# Tuning a nanobody against a phospholipase C/D domain protein

The target is a phospholipase C/D domain-containing protein from *Candidatus* Pullichristensenella.

Target sequence: MALSMVHLLAARRFARERKSIFNCPEYYLGAIAPDAMHVRFKDDKSRKNEFHLGNWTEPNDDQVFAYWKGHSSAFDLGYGVHVMTDARWIPRIKRSFPDLVNERGAVSPMPYYADVYQTDYALFEKSPERPEIFRLLASAHAPKDHPLLTAAEIETWRDMQLRFYDAPCPYSEPVRHIDVPYIFDFLNDLLPELEARIQPYFPKEEML

Starting nanobody, numbered sequentially along the chain: EVQLVESGGGLVQAGGSLRLSCVASGIPYPPLLQAWYRQPPGNERDWVATIMNYVTVSADSVKGRFTVSRDNAKNTLYLQMNSLEPEDTATYYCWDAYFDIWGQGTLVTVSS

Predicted complex (target, then binder):
């Protein structure tokens, strides 16, 4: 799964031509919300796929589209952007770095996370977009009645993300595969696809 | 093979203390996102506390009484439980987010 800086940068860059979304705190809260499952106040068994509206291993936007039919806020747009980003992230990692893929076809967690945590910290430190994204994120309020997650779960998760970077990155090994240039190549390929898929549900013309 | 094993549960009087341990094996570096949950008898599994890197957050019901911590050298997650109350009676589980695995649990019984 992609970490918070990838999701926040994808969300920020996607919304450049949607002014009402670009400056909306709740949009960025939505962009990190699916991972609030990590602080679930109740264990609803293995509902991980439900929080991410479907399967991670292949793009499957149909459940995102179904979600948006009943949920059309800036938060809901951000939620869908997160899910669609993850759905394209893992398959690209597998194609780019077959040596990260184990014999069962899954990405090996430790070599993967050693890279992505270091790169996530680098994005936090170096991205000129980060200060405004974090300011907006800090002021956001979760929806009271979201069908999958409580407002308290979402806001607890947001507060942890805001503090995560206060401590140093625990990994200091050289990044081997997933570096900052790779992330920006991913974002450059991702954004046109997101635009094509999202425009029918959130037209730019309605979000100026 | 990645495994989580909880220990340190037992019978304790109300007002007492226990420290639970969760030892991870098969994980070559300390994981950054782990949590404690508990399942009271006849109830669903409830969140207790989460640690992400060095950032901790706890459920309101245990805040100020329970402390989550990790010893990266021992690959061990801890839950220090103070001022125990009978409603803290539960099976306590550790969970690792990145491997999406649970331990088998350790029972804590708090008598009045």
């Amino acid at each position: 799964m992609a970490l918070s800086m990838v999701h926040l940068l994808a969300a920020r860059r996607f919304a450049r031509e949607r002014k009402s979304i670009f400056n909306c705190p709740e949009y960025y809260l939505g962009a990190i919300a699916p991972d609030a499952m990590h602080v679930r106040f109740k264990d609803d068994k293995s509902r991980k796929n439900e929080f991410h509206l479907g399967n991670w291993t292949e793009p499957n936007d149909d459940q995102v589209f179904a979600y948006w039919k009943g949920h059309s806020s800036a938060f809901d747009l951000g939620y869908g952007v997160h899910v669609m980003t993850d759905a394209r992230w893992i398959p690209r990692i597998k194609r780019s770095f077959p040596d990260l893929v184990n014999e069962r076809g899954a990405v090996s967690p430790m070599p993967y996370y050693a890279d992505v945590y270091q790169t996530d910290y680098a994005l936090f430190e170096k991205s000129p977009e980060r200060p405004e994204i974090f300011r907006l994120l800090a002021s956001a309020h979760a929806p009271k009645d979201h069908p999958l997650l409580t407002a308290a779960e979402i806001e607890t998760w947001r507060d942890m993300q805001l503090r995560f970077y206060d401590a140093p990155c625990p990994y200091s090994e050289p990044v081997r595969h997933i570096d900052v240039p790779y992330i920006f190549d991913f974002l450059n390929d991702l954004l046109p696809e997101l635009e094509a898929r999202i425009q029918p549900y959130f037209p730019k013309e309605e979000m100026l | 093979e990645v495994q989580l094993v909880e220990s340190g549960g037992g019978l304790v009087q109300a007002g007492g203390s226990l420290r639970l341990s969760c030892v991870a094996s098969g994980i070559p570096y300390p994981p950054l996102l782990q949590a404690w949950y508990r399942q009271p008898p006849g109830n669903e599994r409830d969140w207790v506390a989460t640690i992400m890197n060095y950032v901790t957050v706890s459920a309101d019901s245990v805040k100020g009484r329970f402390t989550v911590s990790r010893d990266n050298a021992k690959n061990t997650l801890y839950l220090q439980m103070n001022s125990l109350e009978p409603e803290d009676t539960a099976t306590y589980y550790c969970w690792d987010a990145y491997f999406d695995i649970w331990g088998q649990g350790t029972l804590v019984t708090v008598s009045s």

Structures and outcomes alike are computed, not measured, with each effect judged by comparing modelled interfaces.

## 1. M52R

Can arginine replace the binder's Met52, which lies in CDR2 against target Trp157 and Phe164? The mutation is predicted to be very harmful, so the starting design stays. The nanobody can no longer be placed reliably, perhaps because a charge is costly to bury between these aromatic rings.

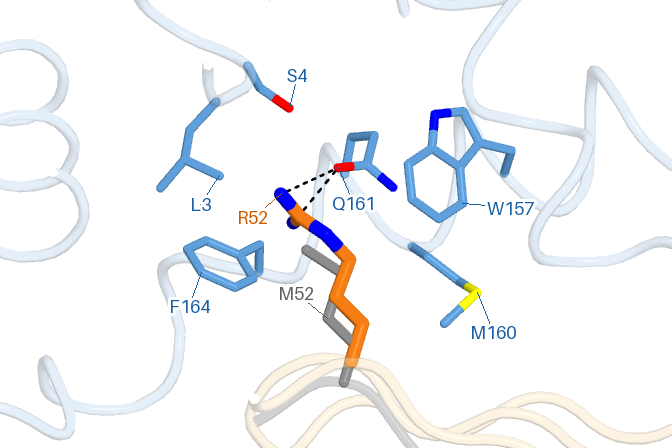
M52R near target Trp157 and Phe164, with the old side chain gray, the new one orange and target residues blue. The close-ups each come from a single predicted structure, whose polar contacts are dashed; the text counts only contacts that most of the models share.

## 2. Y29T

Does the binder need the ring of Tyr29, a CDR1 residue touching target Met110 and Tyr171? Threonine is predicted to be harmless, but brings no gain and is not kept. It retains only the Tyr171 contact, suggesting that packing against Met110 from here matters little.

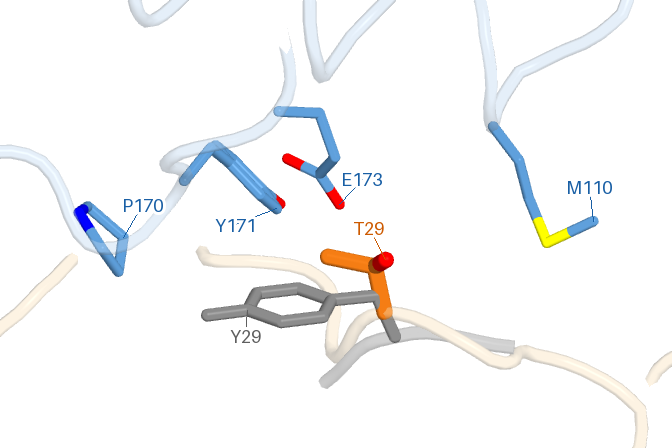
Y29T beside target Met110 and Tyr171.

## 3. V57W + W95N

Binder Val57 meets target Thr156 and Met160, while binder Trp95 rests on target His38. What if both change? The pair scores below the starting design. Trp57 adds target Asp159, and Asn95 trades His38 for a hydrogen bond to target Lys45. Binder Thr50 and Val55 also lose contacts, so poorer packing from either mutation could be responsible.

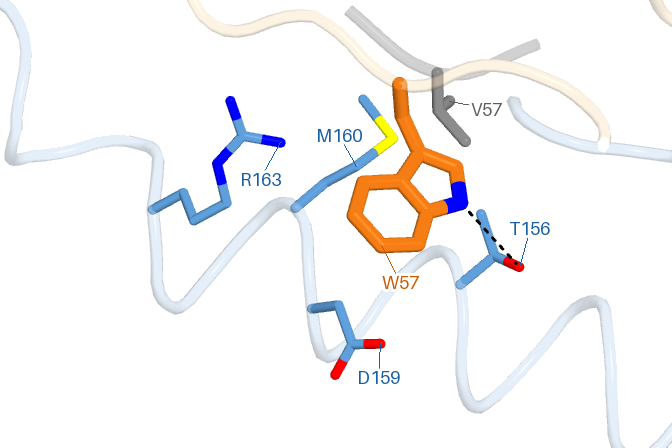
V57W with target Thr156, Asp159 and Met160.

## 4. D100Q

Does charge matter at binder Asp100, which only grazes target Lys48 from CDR3? This variant scores about level with the start. Glutamine is just as peripheral, which may explain the tolerance, although binder Phe99 loses contact with target Met110.

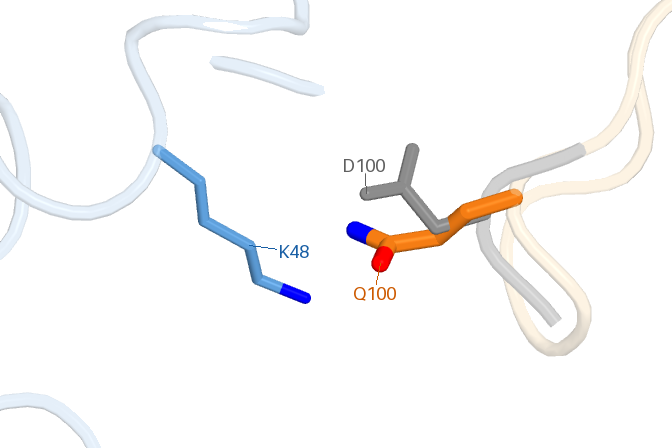
D100Q near target Lys48.

## 5. L33I + N53R

Binder Leu33 touches target His38. Binder Asn53 lies against target Phe164 and hydrogen-bonds to Tyr121 and the Pro168 backbone. How do isoleucine and arginine fare there? Together they score far below the start.

Ile33 adds target Trp157, and Arg53 keeps both hydrogen bonds while reaching target Tyr117 and Pro170. However, binder Pro28, Tyr29 and Leu32 each lose a contact, so either mutation may have disturbed CDR1.

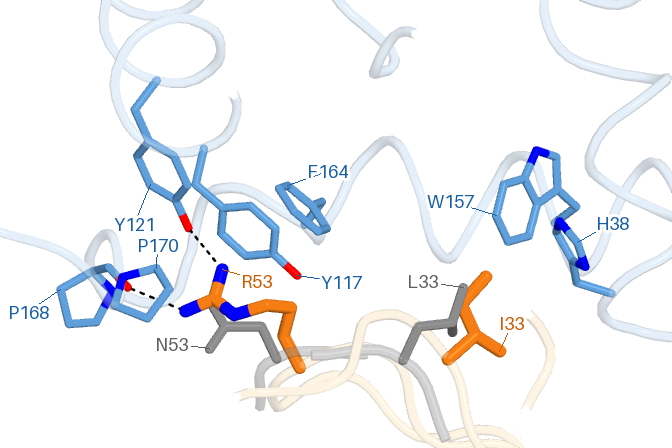
L33I + N53R among target His38, Tyr121, Trp157 and Phe164.

## 6. Y29I

Can an aliphatic side chain stand in for binder Tyr29 against target Met110 and Tyr171? The swap is predicted to be harmless, though it is not adopted. Isoleucine reaches both partners, another sign that the aromatic ring is optional.

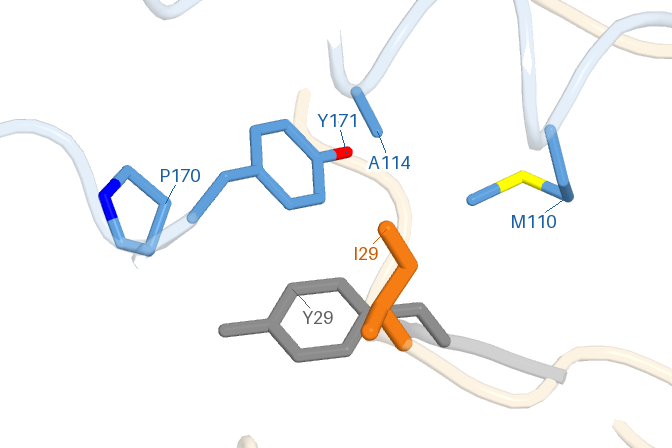
Y29I with target Met110 and Tyr171.

## 7. Y98D

Binder Tyr98, in CDR3, sits against target Tyr113 and Tyr117 and hydrogen-bonds to the latter. What does a small acid do here? It scores about the same as the start, which remains the best design so far. Aspartate preserves both contacts and the hydrogen bond, plausibly by accepting it from the target's hydroxyl.

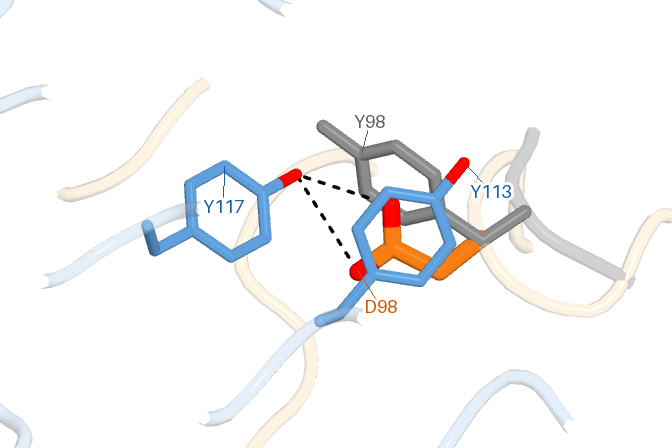
Y98D beside target Tyr113 and Tyr117.

## 8. Y29Q + Y98L

What if the binder gives up both Tyr29, on target Met110 and Tyr171, and Tyr98, on target Tyr113 and Tyr117? The combination is predicted to be harmless, without earning a place. Gln29 merely brushes Tyr171, and Leu98 holds only Tyr113. Elsewhere, binder Pro30 gains target Pro170 as binder Leu32 loses Tyr171. Neither binder tyrosine seems essential.

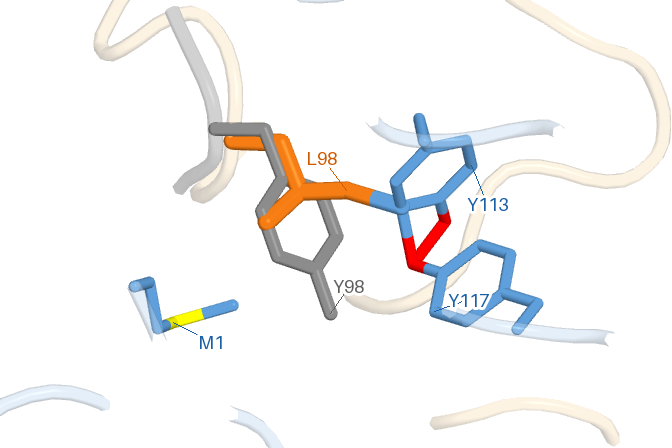
Y98L near target Tyr113 and Tyr117.

## 9. F99L

How does leucine compare with binder Phe99, which covers target Pro109 and Met110? The two score about equally, and phenylalanine stays. Leucine touches the same pair, so ordinary nonpolar packing appears sufficient.

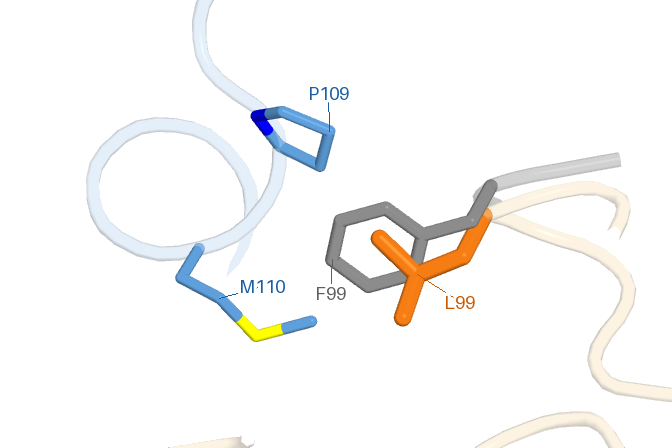
F99L against target Pro109 and Met110.

## 10. T50Y

Is there room for tyrosine at binder Thr50, next to target Val39? This mutation is predicted to be harmful. Tyr50 adds target Met160 and a hydrogen bond to the Arg40 backbone, but binder Leu32 loses target Tyr171, and binder Tyr98 exchanges target Tyr117 for Pro109. The extra bulk may shift how the whole nanobody sits.

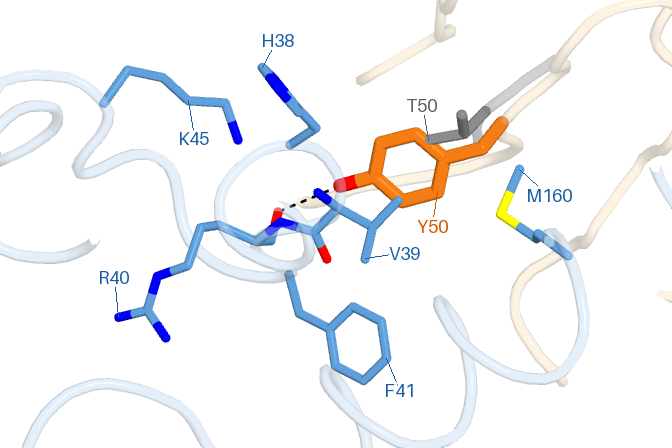
T50Y among target Val39, Arg40 and Met160.

## 11. L33K + Y98R

What happens when positive charges replace binder Leu33, on target His38, and binder Tyr98, on target Tyr113 and Tyr117? The variant scores far below the start and yields no trustworthy binding arrangement. Since position 98 tolerates other changes, a buried Lys33 is a reasonable suspect, but neither mutation is tested alone.

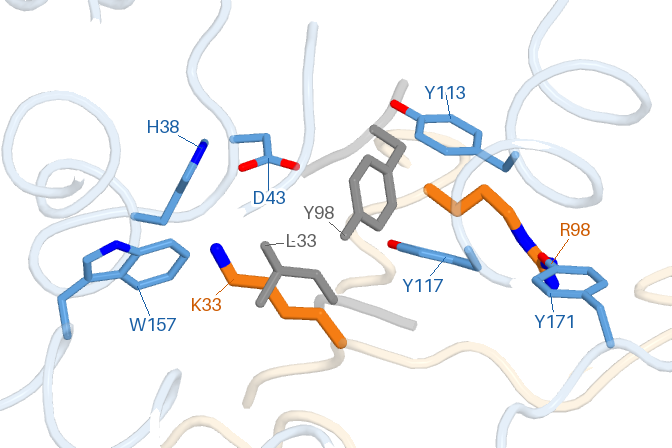
L33K + Y98R with target His38, Tyr113, Tyr117 and Trp157.

## 12. Y54H

Binder Tyr54, in CDR2, touches only target Ala167. How does histidine do in its place? The mutation is predicted to be helpful and is carried forward. His54 keeps Ala167, adds target Phe164 and Asp166, and hydrogen-bonds to the Arg163 backbone. Its smaller ring probably fits closer to the end of this target helix, where a carbonyl can accept a hydrogen bond.

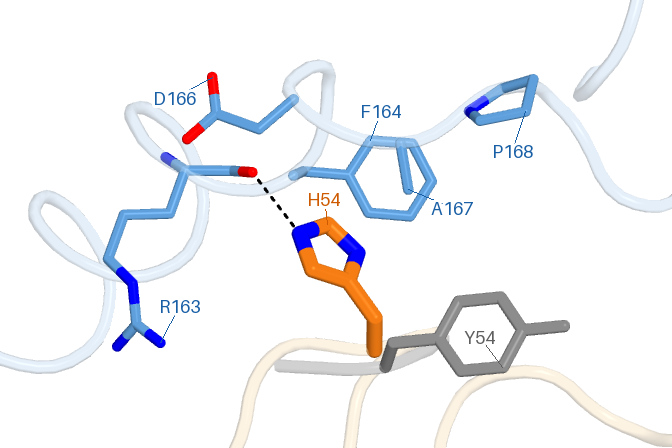
Y54H beside target Arg163, Phe164, Asp166 and Ala167.

## 13. L32V + Y98D

Binder Leu32 contacts target Tyr117, Pro170 and Tyr171. What if it shrinks while binder Tyr98, on target Tyr113 and Tyr117, becomes aspartate? The pair scores above the Y54H design, and both mutations join the best design so far.

Val32 swaps Pro170 for target Phe164, Asp98 maintains the tyrosine's contacts, and binder Met52 gains target Met160. Valine may let the surfaces settle closer. Y98D alone is neutral in the starting design, which points to L32V or to the combination.

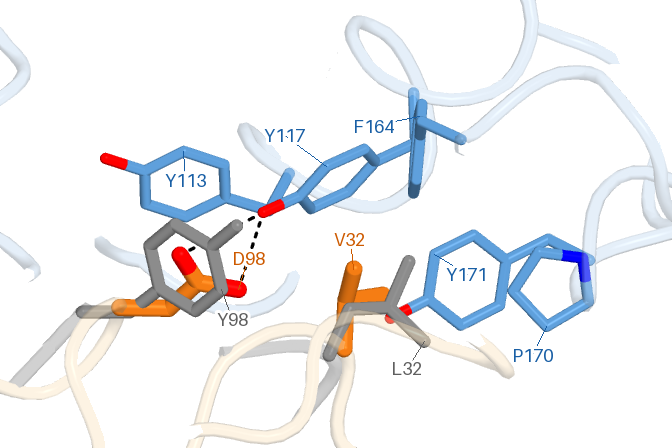
L32V + Y98D among target Tyr113, Tyr117, Phe164 and Tyr171.

## 14. L33V + H54D

Binder Leu33 now meets target His38 and Trp157, and binder His54 meets target Arg163, Phe164, Asp166 and Ala167. How do shorter side chains compare? They are predicted to be very harmful relative to the best design so far. Val33 only skims target Tyr117, while Asp54 retains just Ala167. Valine likely lacks reach, and a carboxylate cannot donate a hydrogen bond to a carbonyl, so both may contribute.

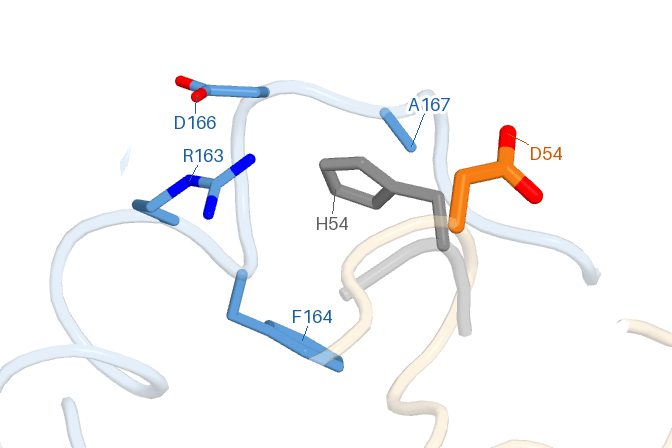
H54D near target Arg163, Asp166 and Ala167.

## 15. G26A + V32T

Binder Gly26 hardly reaches target Met110, whereas binder Val32 nestles among target Tyr117, Phe164 and Tyr171. What do alanine and threonine bring? The result scores below the best design so far. Ala26 makes no lasting contact. Thr32 hydrogen-bonds to Tyr171, but binder Pro30 and Asp98 lose packing. A hydroxyl may suit this aromatic patch poorly, though losing glycine's flexibility could also matter.

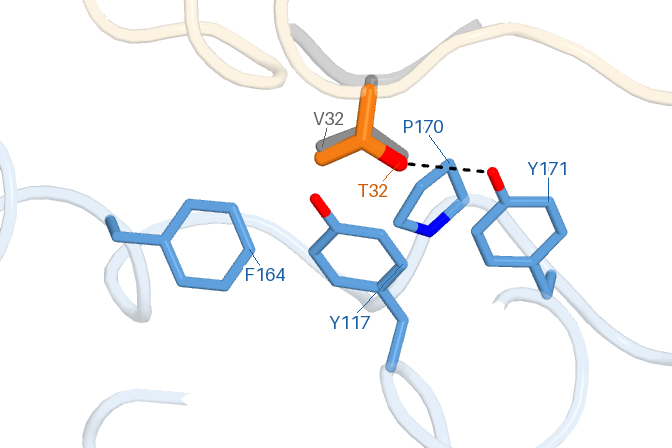
V32T with target Tyr117, Phe164 and Tyr171.

## 16. P28Q + Y29H

Binder Pro28 leans on target Met110, while binder Tyr29 now touches target Met110, Ala114 and Tyr171 and hydrogen-bonds to the Met110 backbone. Can both become more polar? The change is predicted to be harmless but is not retained. Gln28 largely leaves Met110, His29 touches target Met110, Tyr171 and Glu173, and binder Met52 loses target Met160. This stretch of CDR1 appears forgiving.

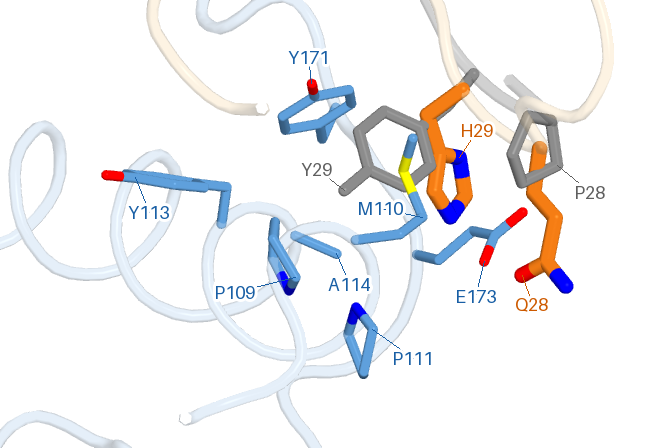
P28Q + Y29H near target Met110, Tyr171 and Glu173.

## 17. A97L

Binder Ala97 makes only glancing contact with target His38. What does a longer side chain do? Leucine is predicted to be harmful compared with the best design so far. It reaches His38 while binder Trp95 loses that contact, suggesting that it displaces a better partner.

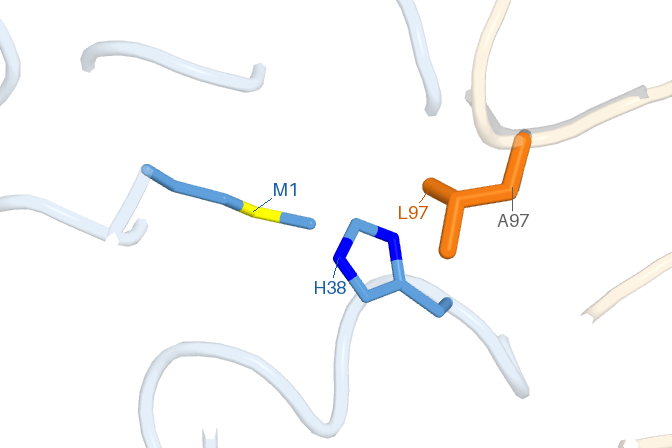
A97L beside target Met1 and His38.

## The final design

The overall best carries L32V + Y54H + Y98D and scores far above the start, with a confidently predicted interface.

Final sequence: EVQLVESGGGLVQAGGSLRLSCVASGIPYPPVLQAWYRQPPGNERDWVATIMNHVTVSADSVKGRFTVSRDNAKNTLYLQMNSLEPEDTATYYCWDADFDIWGQGTLVTVSS

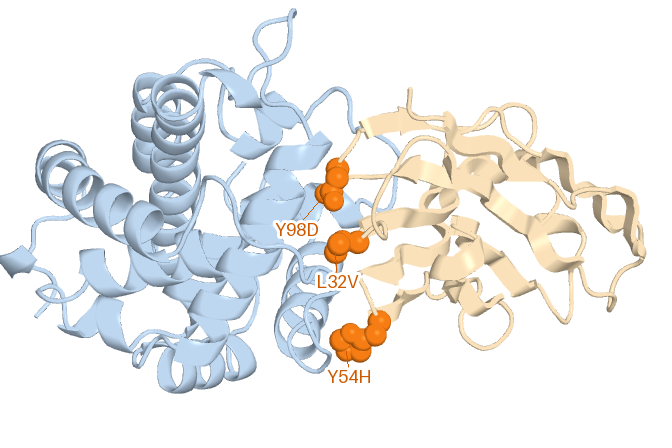
The final complex, with the target pale blue, the binder pale orange and the side chains of L32V + Y54H + Y98D as orange spheres.

## What this target wants

The predictions favor close nonpolar packing around target Trp157, Met160 and Phe164, supplied by binder Met52, Leu33 and a compact Val32. Beside these, they favor hydrogen bonding from binder Asn53 and His54, and binder Trp95 against target His38. Of these positions, only 52 and 54 are tested alone. Binder framework residues Tyr37, Arg45, Asp46, Trp47 and Trp102 engage the target loop from Arg40 to Lys45, but are never varied.

Binder positions 28, 29, 99 and 100 tolerate the replacements tried, and position 98 accepts aspartate or leucine. The predictions disfavor arginine at 52 and extra bulk at 50 or 97, and every variant that alters Leu33 scores far lower. They also caution against gaining a local contact at the cost of packing elsewhere.